# Refining an antibody against a bacterial PH domain protein

The starting design is an antibody Fv whose heavy chain (HC) sits over strands of a bacterial pleckstrin homology domain-containing protein, while its light chain (LC) lies against a neighboring helix.

Target: MATARQRFPMRLERCALPFLAICGGLPRWSYVEVGPQDLLLRFGWAFAATIPRDEIEFVRPARWSPLVGLGWRVTLNGSIGLIGSLAGVVEIGLRRRRLFRLAVLPWPTRRLFVSLQDPEAFLHALTSLPSPS

Starting design: VH: EVQLQESGPSLVKPSQTLSLTCSVTGDSISSFYWSWIRKFPGNKLEYMGYIDSDGSTYYHPSLKSRISITRDTSKNQHYLQLSSVTTEDTATYYCANNFLSYWGEGTLVTVSA VL: DIVLTQSPATLSVTPGDSVSLSCRASQSVLAILHWYQQKSHESPRLLIKYASMLQSGIPSRFSGSGSGTDFTLSINSVETEDFGMYFCQQSYKDPETFGGGTKLEIK

The two are predicted to dock like this:
């Protein structure tokens, strides 16, 4: 039975750390954790969720508009962004809309964006695991 | 179940604009990316570009000056336009969802004088 | 652009044989490589995502392996319905690219 979990810290710009901290983005508590059956996302105090891996339709490198900005964000097309930097952004696409708690508000989405310190390592780890059962 | 169908002229003259329609059923084109791909004679596939749910687009750099992908959300259709075509643009054109798990039937477009 | 080189270009086999198709990338694509089947007069069909994730409705005789630059699609005990073209595709870096294809044909 595989029990390994691997944590991937989010990328937070150093010059924006005071702003990100106010918005909930804390370096120690902002990460994505890949497990055998699920994915744990945390953005400080503003966001925490567990996503079953079988609900993930795709993952890919992505870009994030500077016009939308850093922090926990929602876009016009309903995506949630947990963004501390415009670099290292990855999109996680879900098979169906799931309800998430963003700060204190419920927000359903199928698309999540996160900025990671090592997006390639995250993508490799997530895509190299066996299919969840 | 998502279904896609391409439609448009099968013959286009050089220097004209190739225009194709992709009709989607079973999902809203406002929910994800939608892509165009073409297959040349000789079985070479080229990813042409996509349109995102908010109307923003990505185009293959080699096509960027000639390609336009647009949509009509009320008809649940998206459109491909390729201007200034040459005989080298003769191919079978496909629309697909973004993760390429559903493809249309494809339509052969021949560019010939 | 990431070039995907598929080999062999043509593979002639008898139904019941087991075969392996190769796809080699010009630079690492991690495991973000997908396999498609296209039979004559049909649209491409997604067989395998992310090098090894078999898609729903695809027979279990298909399997995929590899990461980085070297990838393999394996078909255990080829059936007559499996003949056609097979393409690999990477979606790690833009532009997304396809391999040149391997034709699987009856001997």
């Amino acid at each position: 039975m595989a029990t390994a979990r691997q944590r991937f810290p989010m990328r937070l710009e150093r010059c924006a750390l005071p702003f990100l901290a106010i918005c909930g983005g804390l370096p120690r508590w902002s990460y994505v954790e890949v497990g055998p059956q699920d994915l744990l996302l945390r953005f400080g105090w503003a966001f925490a969720a567990t996503i079953p891996r079988d609900e993930i339709e795709f993952v890919r490198p992505a870009r994030w508009s500077p016009l939308v900005g850093l922090g926990w964000r929602v876009t016009l097309n309903g995506s949630i962004g947990l963004i501390g930097s415009l670099a290292g952004v990855v999109e996680i696409g879900l098979r169906r809309r799931r309800l998430f708690r963003l700060a204190v508000l419920p927000w359903p989405t199928r698309r999540l964006f996160v900025s990671l310190q090592d997006p390639e390592a995250f993508l490799h780890a997530l895509t190299s695991l066996p299919s969840p059962s | 179940e998502v279904q896609l169908q391409e439609s448009g002229p099968s013959l286009v003259k050089p220097s004209q604009t190739l225009s194709l329609t992709c009709s989607v059923t079973g999902d809203s084109i406002s929910s994800f990316y939608w892509s165009w791909i073409r297959k040349f004679p000789g079985n070479k596939l080229e990813y042409m570009g996509y349109i995102d749910s908010d109307g923003s687009t990505y185009y293959h750099p080699s096509l960027k000056s000639r390609i336009s992908i647009t949509r009509d959300t009320s008809k649940n259709q998206h459109y491909l336009q390729l201007s200034s075509v040459t005989t080298e643009d003769t191919a079978t054109y496909y629309c697909a969802n973004n993760f390429l798990s559903y493809w249309g039937e494809g339509t052969l477009v021949t560019v010939s004088a | 652009d990431i070039v995907l080189t598929q080999s062999p270009a043509t593979l002639s086999v008898t139904p019941g044989d087991s075969v392996s198709l190769s796809c080699r990338a010009s630079q690492s694509v991690l495991a973000i490589l997908h396999w498609y089947q296209q039979k004559s007069h049909e649209s491409p069909r997604l067989l395998i995502k992310y090098a090894s994730m078999l898609q729903s409705g695809i027979p279990s005789r298909f399997s995929g392996s590899g990461s980085g630059t070297d990838f393999t699609l394996s078909i255990n005990s080829v059936e007559t319905e499996d003949f056609g073209m097979y393409f690999c595709q990477q979606s790690y870096k833009d532009p997304e690219t396809f391999g040149g294809g391997t034709k699987l044909e009856i001997k």

Numbering is sequential along each chain, and residues without an HC or LC label belong to the target. HC Phe32, HC Tyr33 and HC Asp52 gather around Arg111, LC Tyr50 binds the backbone of Val59, and LC Leu30, LC Ala31 and LC Tyr92 follow the helix from Glu120 to Thr127.

All structures and changes in binding here are computed, not measured.

## 1. Replacements in four loops

Problem: HC Ser53 hydrogen-bonds to Asn77 and Arg111, HC Phe99 rests on Phe58, LC Leu30 meets His124, and LC Tyr50 covers Phe58, Val59 and Thr127. What does HC S53G + HC F99L + LC L30F + LC Y50K do?

Solution: Predicted binding is greatly reduced, and no reliable pose emerges. Losing two aromatic rings and a hydrogen-bonding serine may be too much, but the effects cannot be separated.

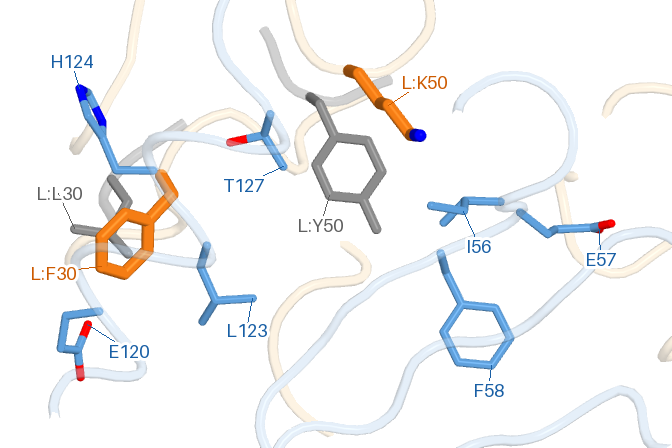
LC L30F and LC Y50K near Phe58, His124 and Thr127, with old side chains gray, new ones orange and target residues blue. Each close-up shows one of several predicted models, with close polar atoms joined by dashes; a bond that most other predictions lack is treated as absent in the text.

## 2. HC position 52

Problem: HC Asp52 forms a salt bridge with Arg111. How does HC D52E, one carbon longer, compare?

Solution: It is inferior by the score. The bridge survives and a few contacts appear elsewhere, so contacts alone do not explain this. The shorter acid may hold its charge in place with less strain.

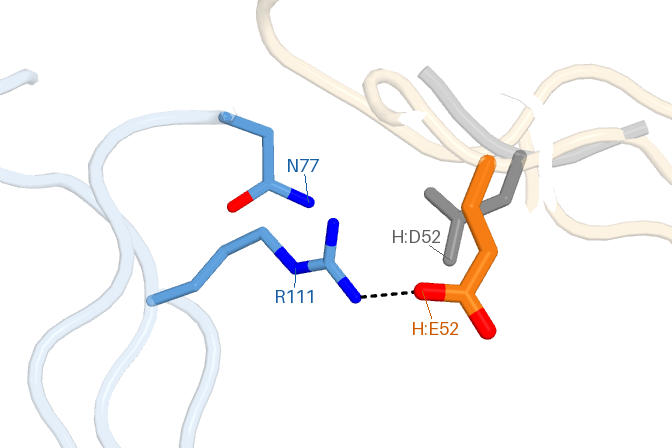
HC D52E beside Asn77 and Arg111.

## 3. Two tyrosines and a leucine

Problem: HC Tyr33 lies against Arg60 and Arg111 and hydrogen-bonds to Glu91, LC Leu30 touches His124, and LC Tyr50 binds the Val59 backbone. What follows from HC Y33H + LC L30R + LC Y50W?

Solution: The modelled interaction gets much weaker, with no dependable placement. Both tyrosine hydroxyls are gone and a charge replaces a hydrophobic contact; any of these could matter.

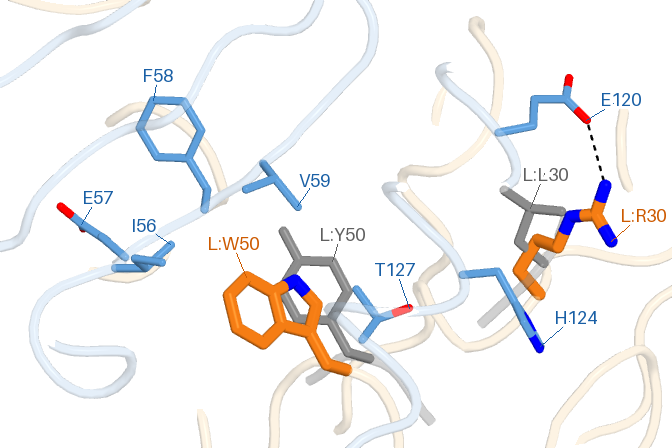
LC Y50W and LC L30R near Phe58, Val59 and His124.

## 4. Around CDR-H3 and CDR-L1

Problem: HC Tyr58 has no lasting contact, HC Asn98 grazes Phe58, HC Phe99 leans on it, and LC Ala31 touches Thr127. How does HC Y58W + HC N98D + HC F99T + LC A31Q fare?

Solution: The set is computed to be unfavorable. LC Gln31 hydrogen-bonds to Ser128, HC Thr99 meets Glu57 and Phe58, and HC Trp58 finds no steady partner. HC Asp98 bonds to Arg60 through its backbone but brings negative charge near Glu57, a plausible cost.

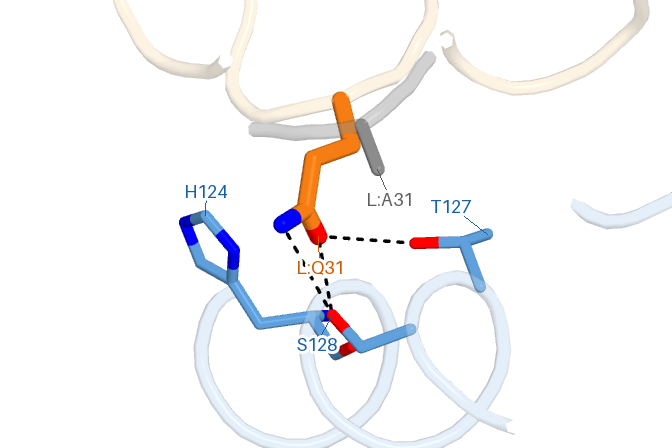
LC A31Q beside His124, Thr127 and Ser128.

## 5. CDR-H2, CDR-H3 and CDR-L3

Problem: HC Ser53 bonds to Asn77 and Arg111, HC Asn98 and HC Phe99 border Phe58, and LC Tyr92 touches Pro61 and hydrogen-bonds to Glu120. What comes of HC S53R + HC N98Y + HC F99I + LC Y92F?

Solution: Predicted binding is reduced. HC Tyr98 gains a bond to Arg60 and HC Ile99 contacts Glu57 and Phe58, but HC Arg53 only brushes Asn77, and LC Phe92 has no hydroxyl for Glu120. The lost hydrogen bonds probably outweigh the gains.

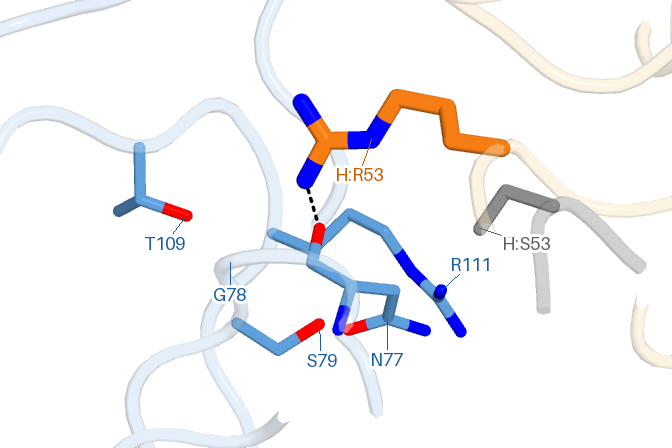
HC S53R near Asn77 and Arg111.

## 6. LC position 53

Problem: LC Met53, in CDR-L2, scarcely reaches Ser131. What changes with LC M53Q?

Solution: The modelled interaction gets stronger, and this variant becomes the running best. The glutamine hydrogen-bonds to the Thr127 backbone. Helix ends expose backbone carbonyls, which likely suit an amide better than a thioether.

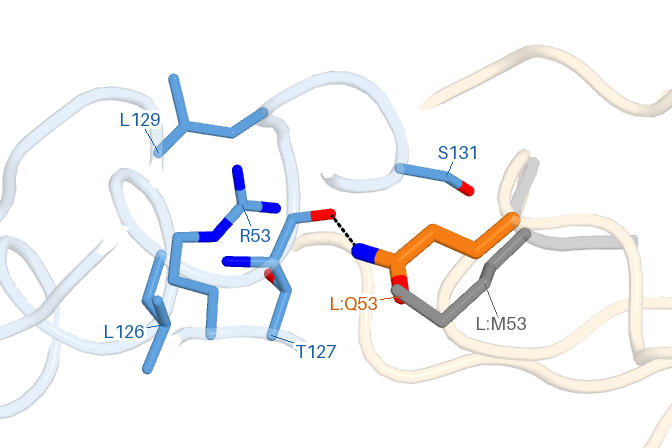
LC M53Q near Thr127, Leu129 and Ser131.

## 7. HC position 54

Problem: HC Asp54 makes only glancing contact with Asn77. What happens when HC D54F puts a ring there?

Solution: The variant is inferior to the running best by the score. The ring settles against Trp64, Ser65 and Thr75, while HC Asp52 trades Arg111 for Arg63. The new hydrophobic contact seems to pull CDR-H2 away from a more useful arrangement.

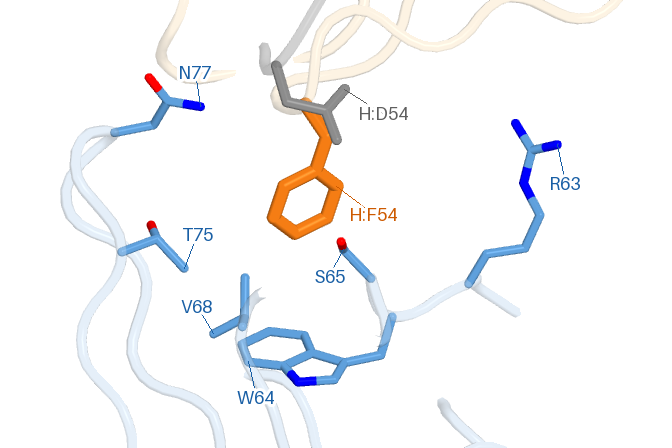
HC D54F near Trp64, Ser65, Thr75 and Asn77, with the old binder laid onto the new pose.

## 8. HC position 33

Problem: In the running best, HC Tyr33 lies on Phe58 and Arg111 and hydrogen-bonds to Arg60. What is the effect of HC Y33L?

Solution: Predicted binding is sharply reduced. The leucine keeps no steady contact, and hydrogen bonds from HC Ser53 and LC Tyr92 vanish too. A broad aromatic face against the arginines and Phe58 probably steadies the whole interface.

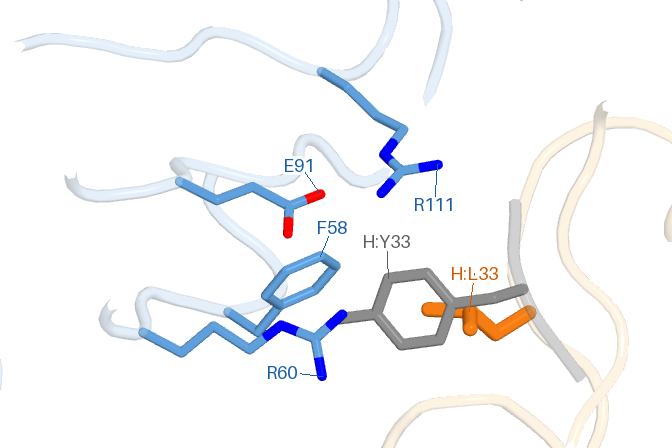
HC Y33L among Phe58, Arg60, Glu91 and Arg111.

## 9. LC position 31

Problem: LC Ala31 offers Thr127 a single methyl group. How does the much longer side chain of LC A31R do?

Solution: It is computed to be favorable and joins LC Gln53 in the running best. The arginine stretches along His124, Thr127 and Ser128 and bonds to the Thr127 backbone, while LC Leu54 gains a backbone bond to Ser131. Its reach and positive tip likely suit the helix's partially negative C-terminal end.

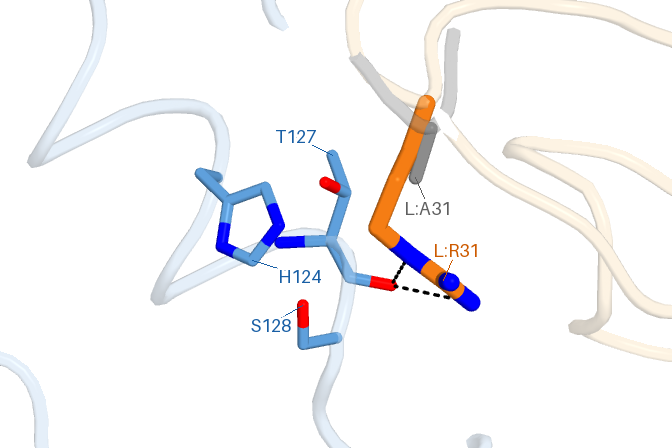
LC A31R beside His124, Thr127 and Ser128.

## 10. CDR-L1 and both third loops

Problem: HC Asn97 skims Glu57, LC Leu30 touches Glu120 and Leu123, LC Arg31 lines the helix end, and LC Glu96 pairs with Arg60. Where does HC N97D + LC L30I + LC R31Y + LC E96D lead?

Solution: The variant is far inferior by the score, and its pose is uncertain. An acid near Glu57, a shorter reach toward Arg60 and the missing LC arginine are all possible causes.

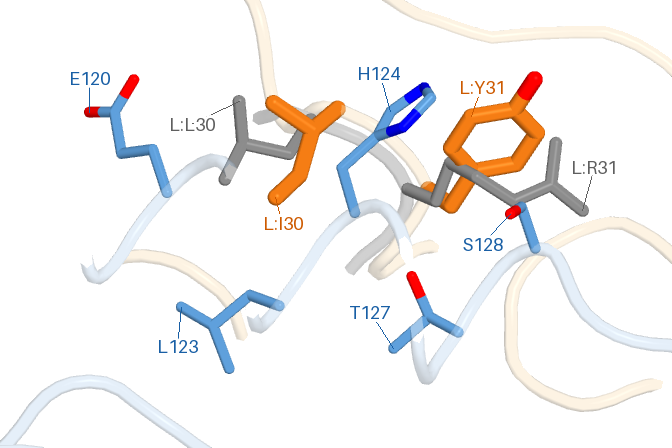
LC R31Y and LC L30I along Glu120, Leu123, His124 and Thr127.

## 11. HC position 52 again

Problem: HC Asp52 still pairs with Arg111. What does the small, neutral side chain of HC D52S do?

Solution: The modelled interaction gets weaker. Serine hardly reaches Arg111, HC Asp27 loses a salt bridge to Arg110, and HC Phe32 slips off Phe58 and Arg111. Taken with the glutamate variant, this suggests that both charge and length matter.

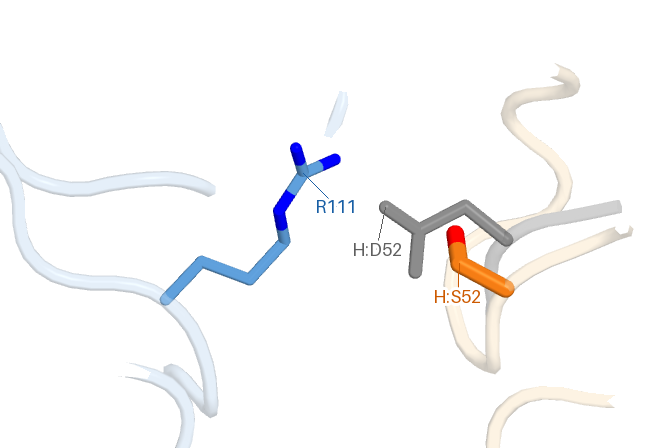
HC D52S beside Arg111, with the old binder laid onto the new pose.

## 12. HC 33 with LC 31 and 53

Problem: HC Tyr33 bonds to Arg60, LC Arg31 to the Thr127 backbone, and LC Gln53 now to the Leu129 backbone. What results from HC Y33L + LC R31A + LC Q53M?

Solution: The combination is computed to be highly unfavorable, with no trustworthy pose. That fits the single replacements: it undoes two predicted gains and repeats a large loss.

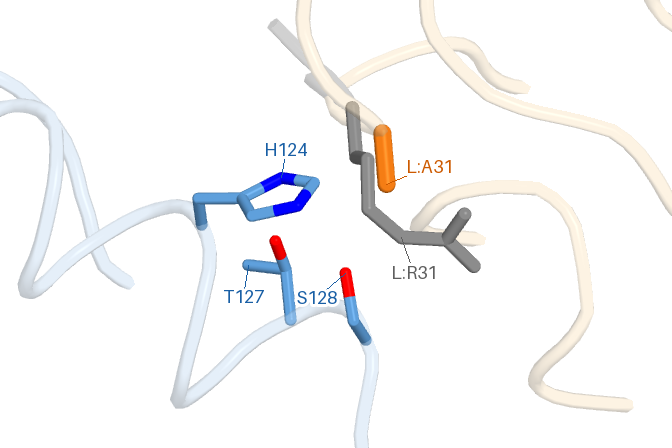
LC R31A beside His124, Thr127 and Ser128.

## 13. The first loop of each chain

Problem: HC Ser31 sits loosely by Arg97, Arg110 and Arg111, HC Tyr33 bonds to Arg60, and LC Leu30 meets Glu120 and Leu123. How does HC S31D + HC Y33W + LC L30V compare?

Solution: Predicted binding is improved, and all three enter the running best. HC Asp31 forms salt bridges with Arg97 and Arg110, HC Trp33 spreads over Phe58, Arg60 and Arg111, and LC Val30 adds His124. An acid and a wide ring plausibly complement this arginine-rich surface, though individual contributions are unknown.

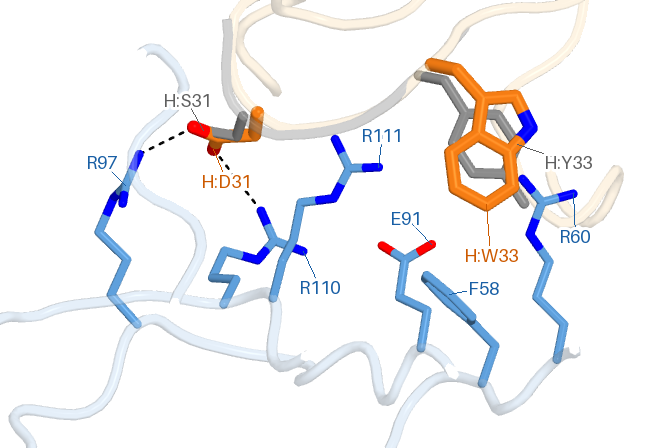
HC Y33W and HC S31D among Phe58, Arg60, Arg97, Arg110 and Arg111.

## 14. Position 31 of both chains, with HC 53 and 98

Problem: HC Asp31 pairs with Arg97 and Arg110, HC Ser53 bonds to Asn77 and Arg111, HC Asn98 grazes Phe58, and LC Arg31 bonds to Thr127 and Ser128. What does HC D31I + HC S53T + HC N98D + LC R31D bring?

Solution: The modelled interaction gets far weaker, and the binder cannot be placed with confidence. Removing the acid from the arginine patch and reversing the charge at the helix end are likely contributors.

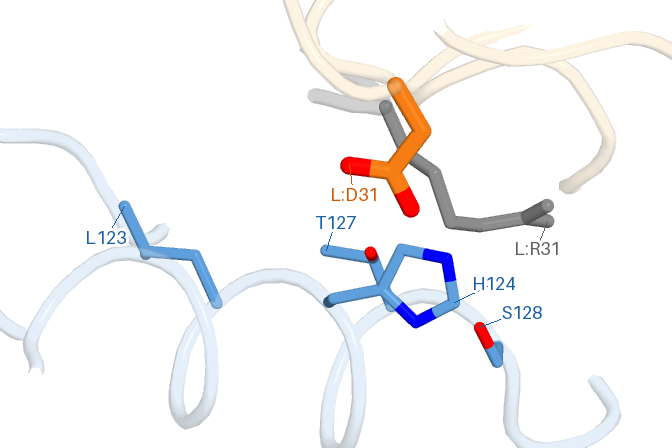
LC R31D near His124, Thr127 and Ser128, with the variant laid onto the earlier design's pose.

## 15. HC position 99

Problem: HC Phe99 rests its ring on Phe58. What difference does HC F99P make?

Solution: Predicted binding is essentially unchanged, and the running best stays. Proline also touches Phe58, so a compact nonpolar ring appears to be enough.

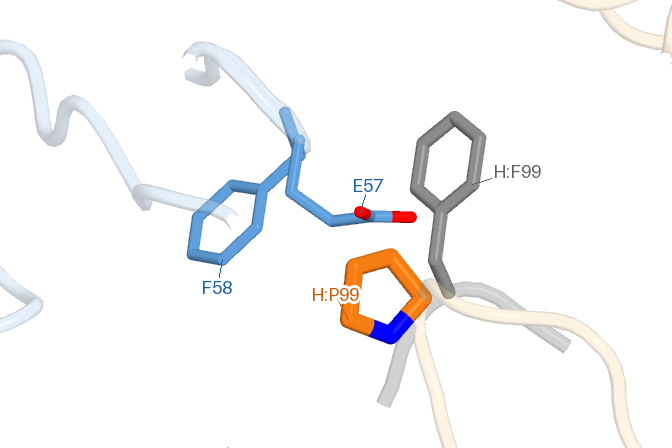
HC F99P beside Glu57 and Phe58.

## 16. LC position 94

Problem: LC Asp94, in CDR-L3, has no persistent target contact. Does LC D94P matter?

Solution: The score hardly moves, and the replacement is not kept. Proline finds no partner either. Elsewhere, LC Gln53 gains a bond to the Leu129 backbone and LC Lys49 loses one to the Glu57 backbone, perhaps an even trade.

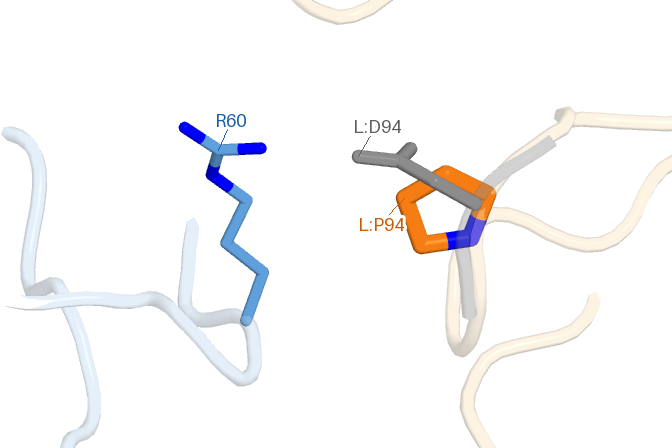
LC D94P with Arg60.

## 17. Around Phe58 and Leu123

Problem: HC Phe32 contacts Phe58, Gly93, Arg110 and Arg111, HC Asn98 and HC Phe99 flank Phe58, and LC Ile32 touches Leu123. What is the outcome of HC F32N + HC N98G + HC F99P + LC I32L?

Solution: This variant is superior by the score and becomes the running best. HC Pro99 meets Glu57 and Phe58, LC Leu32 reaches Arg60 as well as Leu123, and LC Gln53 picks up Ser131. Yet HC Asn32 makes only faint contact, HC Gly98 none that lasts, and HC Asp31 loses Arg110. Contacts do not clearly explain the gain; smaller residues may let the loops settle more comfortably.

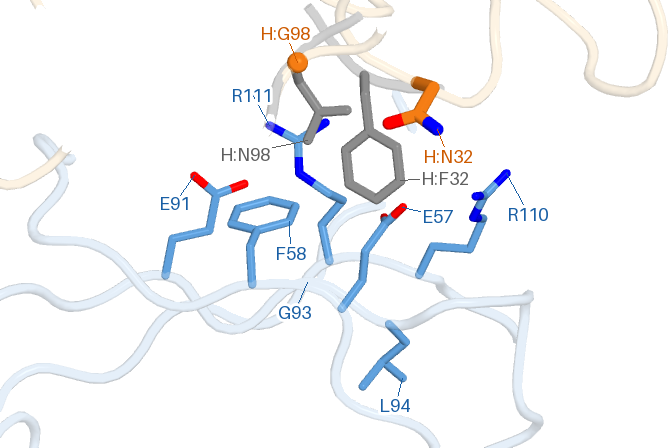
HC F32N and HC N98G near Glu57, Phe58, Arg110 and Arg111.

## The overall best design

Variant 17 is the overall best, far superior to the start by the score, with a confidently predicted interface. It carries HC S31D + F32N + Y33W + N98G + F99P and LC L30V + A31R + I32L + M53Q.

Final design: VH: EVQLQESGPSLVKPSQTLSLTCSVTGDSISDNWWSWIRKFPGNKLEYMGYIDSDGSTYYHPSLKSRISITRDTSKNQHYLQLSSVTTEDTATYYCANGPLSYWGEGTLVTVSA VL: DIVLTQSPATLSVTPGDSVSLSCRASQSVVRLLHWYQQKSHESPRLLIKYASQLQSGIPSRFSGSGSGTDFTLSINSVETEDFGMYFCQQSYKDPETFGGGTKLEIK

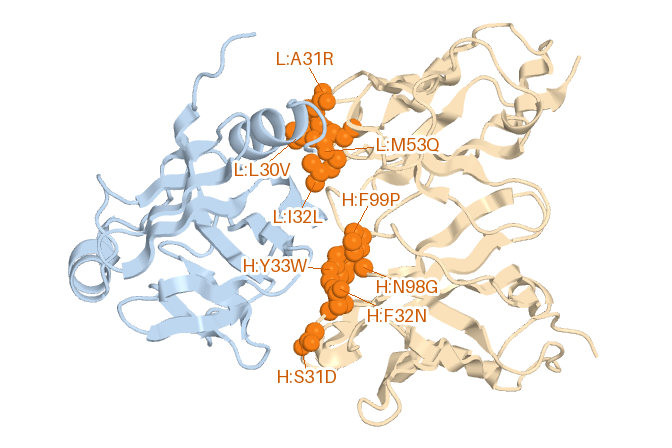
The final complex, with the target pale blue, the binder pale orange and side chains that differ from the start as orange spheres.

## What this target wants

The predictions favor a large aromatic residue at HC 33, over Phe58, Arg60 and Arg111, with aspartates nearby: HC Asp52 for Arg111, HC Asp31 for Arg97 and HC Asp27 for Arg110. At the helix end, they favor long hydrogen-bond donors, LC Arg31 and LC Gln53, each supported by a single replacement.

The best model also has aliphatic LC Val30 and LC Leu32 against Leu123, and retains hydrogen bonds from HC Ser53 to Asn77, LC Tyr50 to Val59 and LC Tyr92 to Glu120. These positions were changed only in groups, so their roles are less certain. HC 99 and LC 94 tolerate proline.

The predictions argue against leucine at HC 33, lengthening or neutralizing HC Asp52, and phenylalanine at HC 54. More tentatively, they discourage adding acids near Glu57 or at the helix end.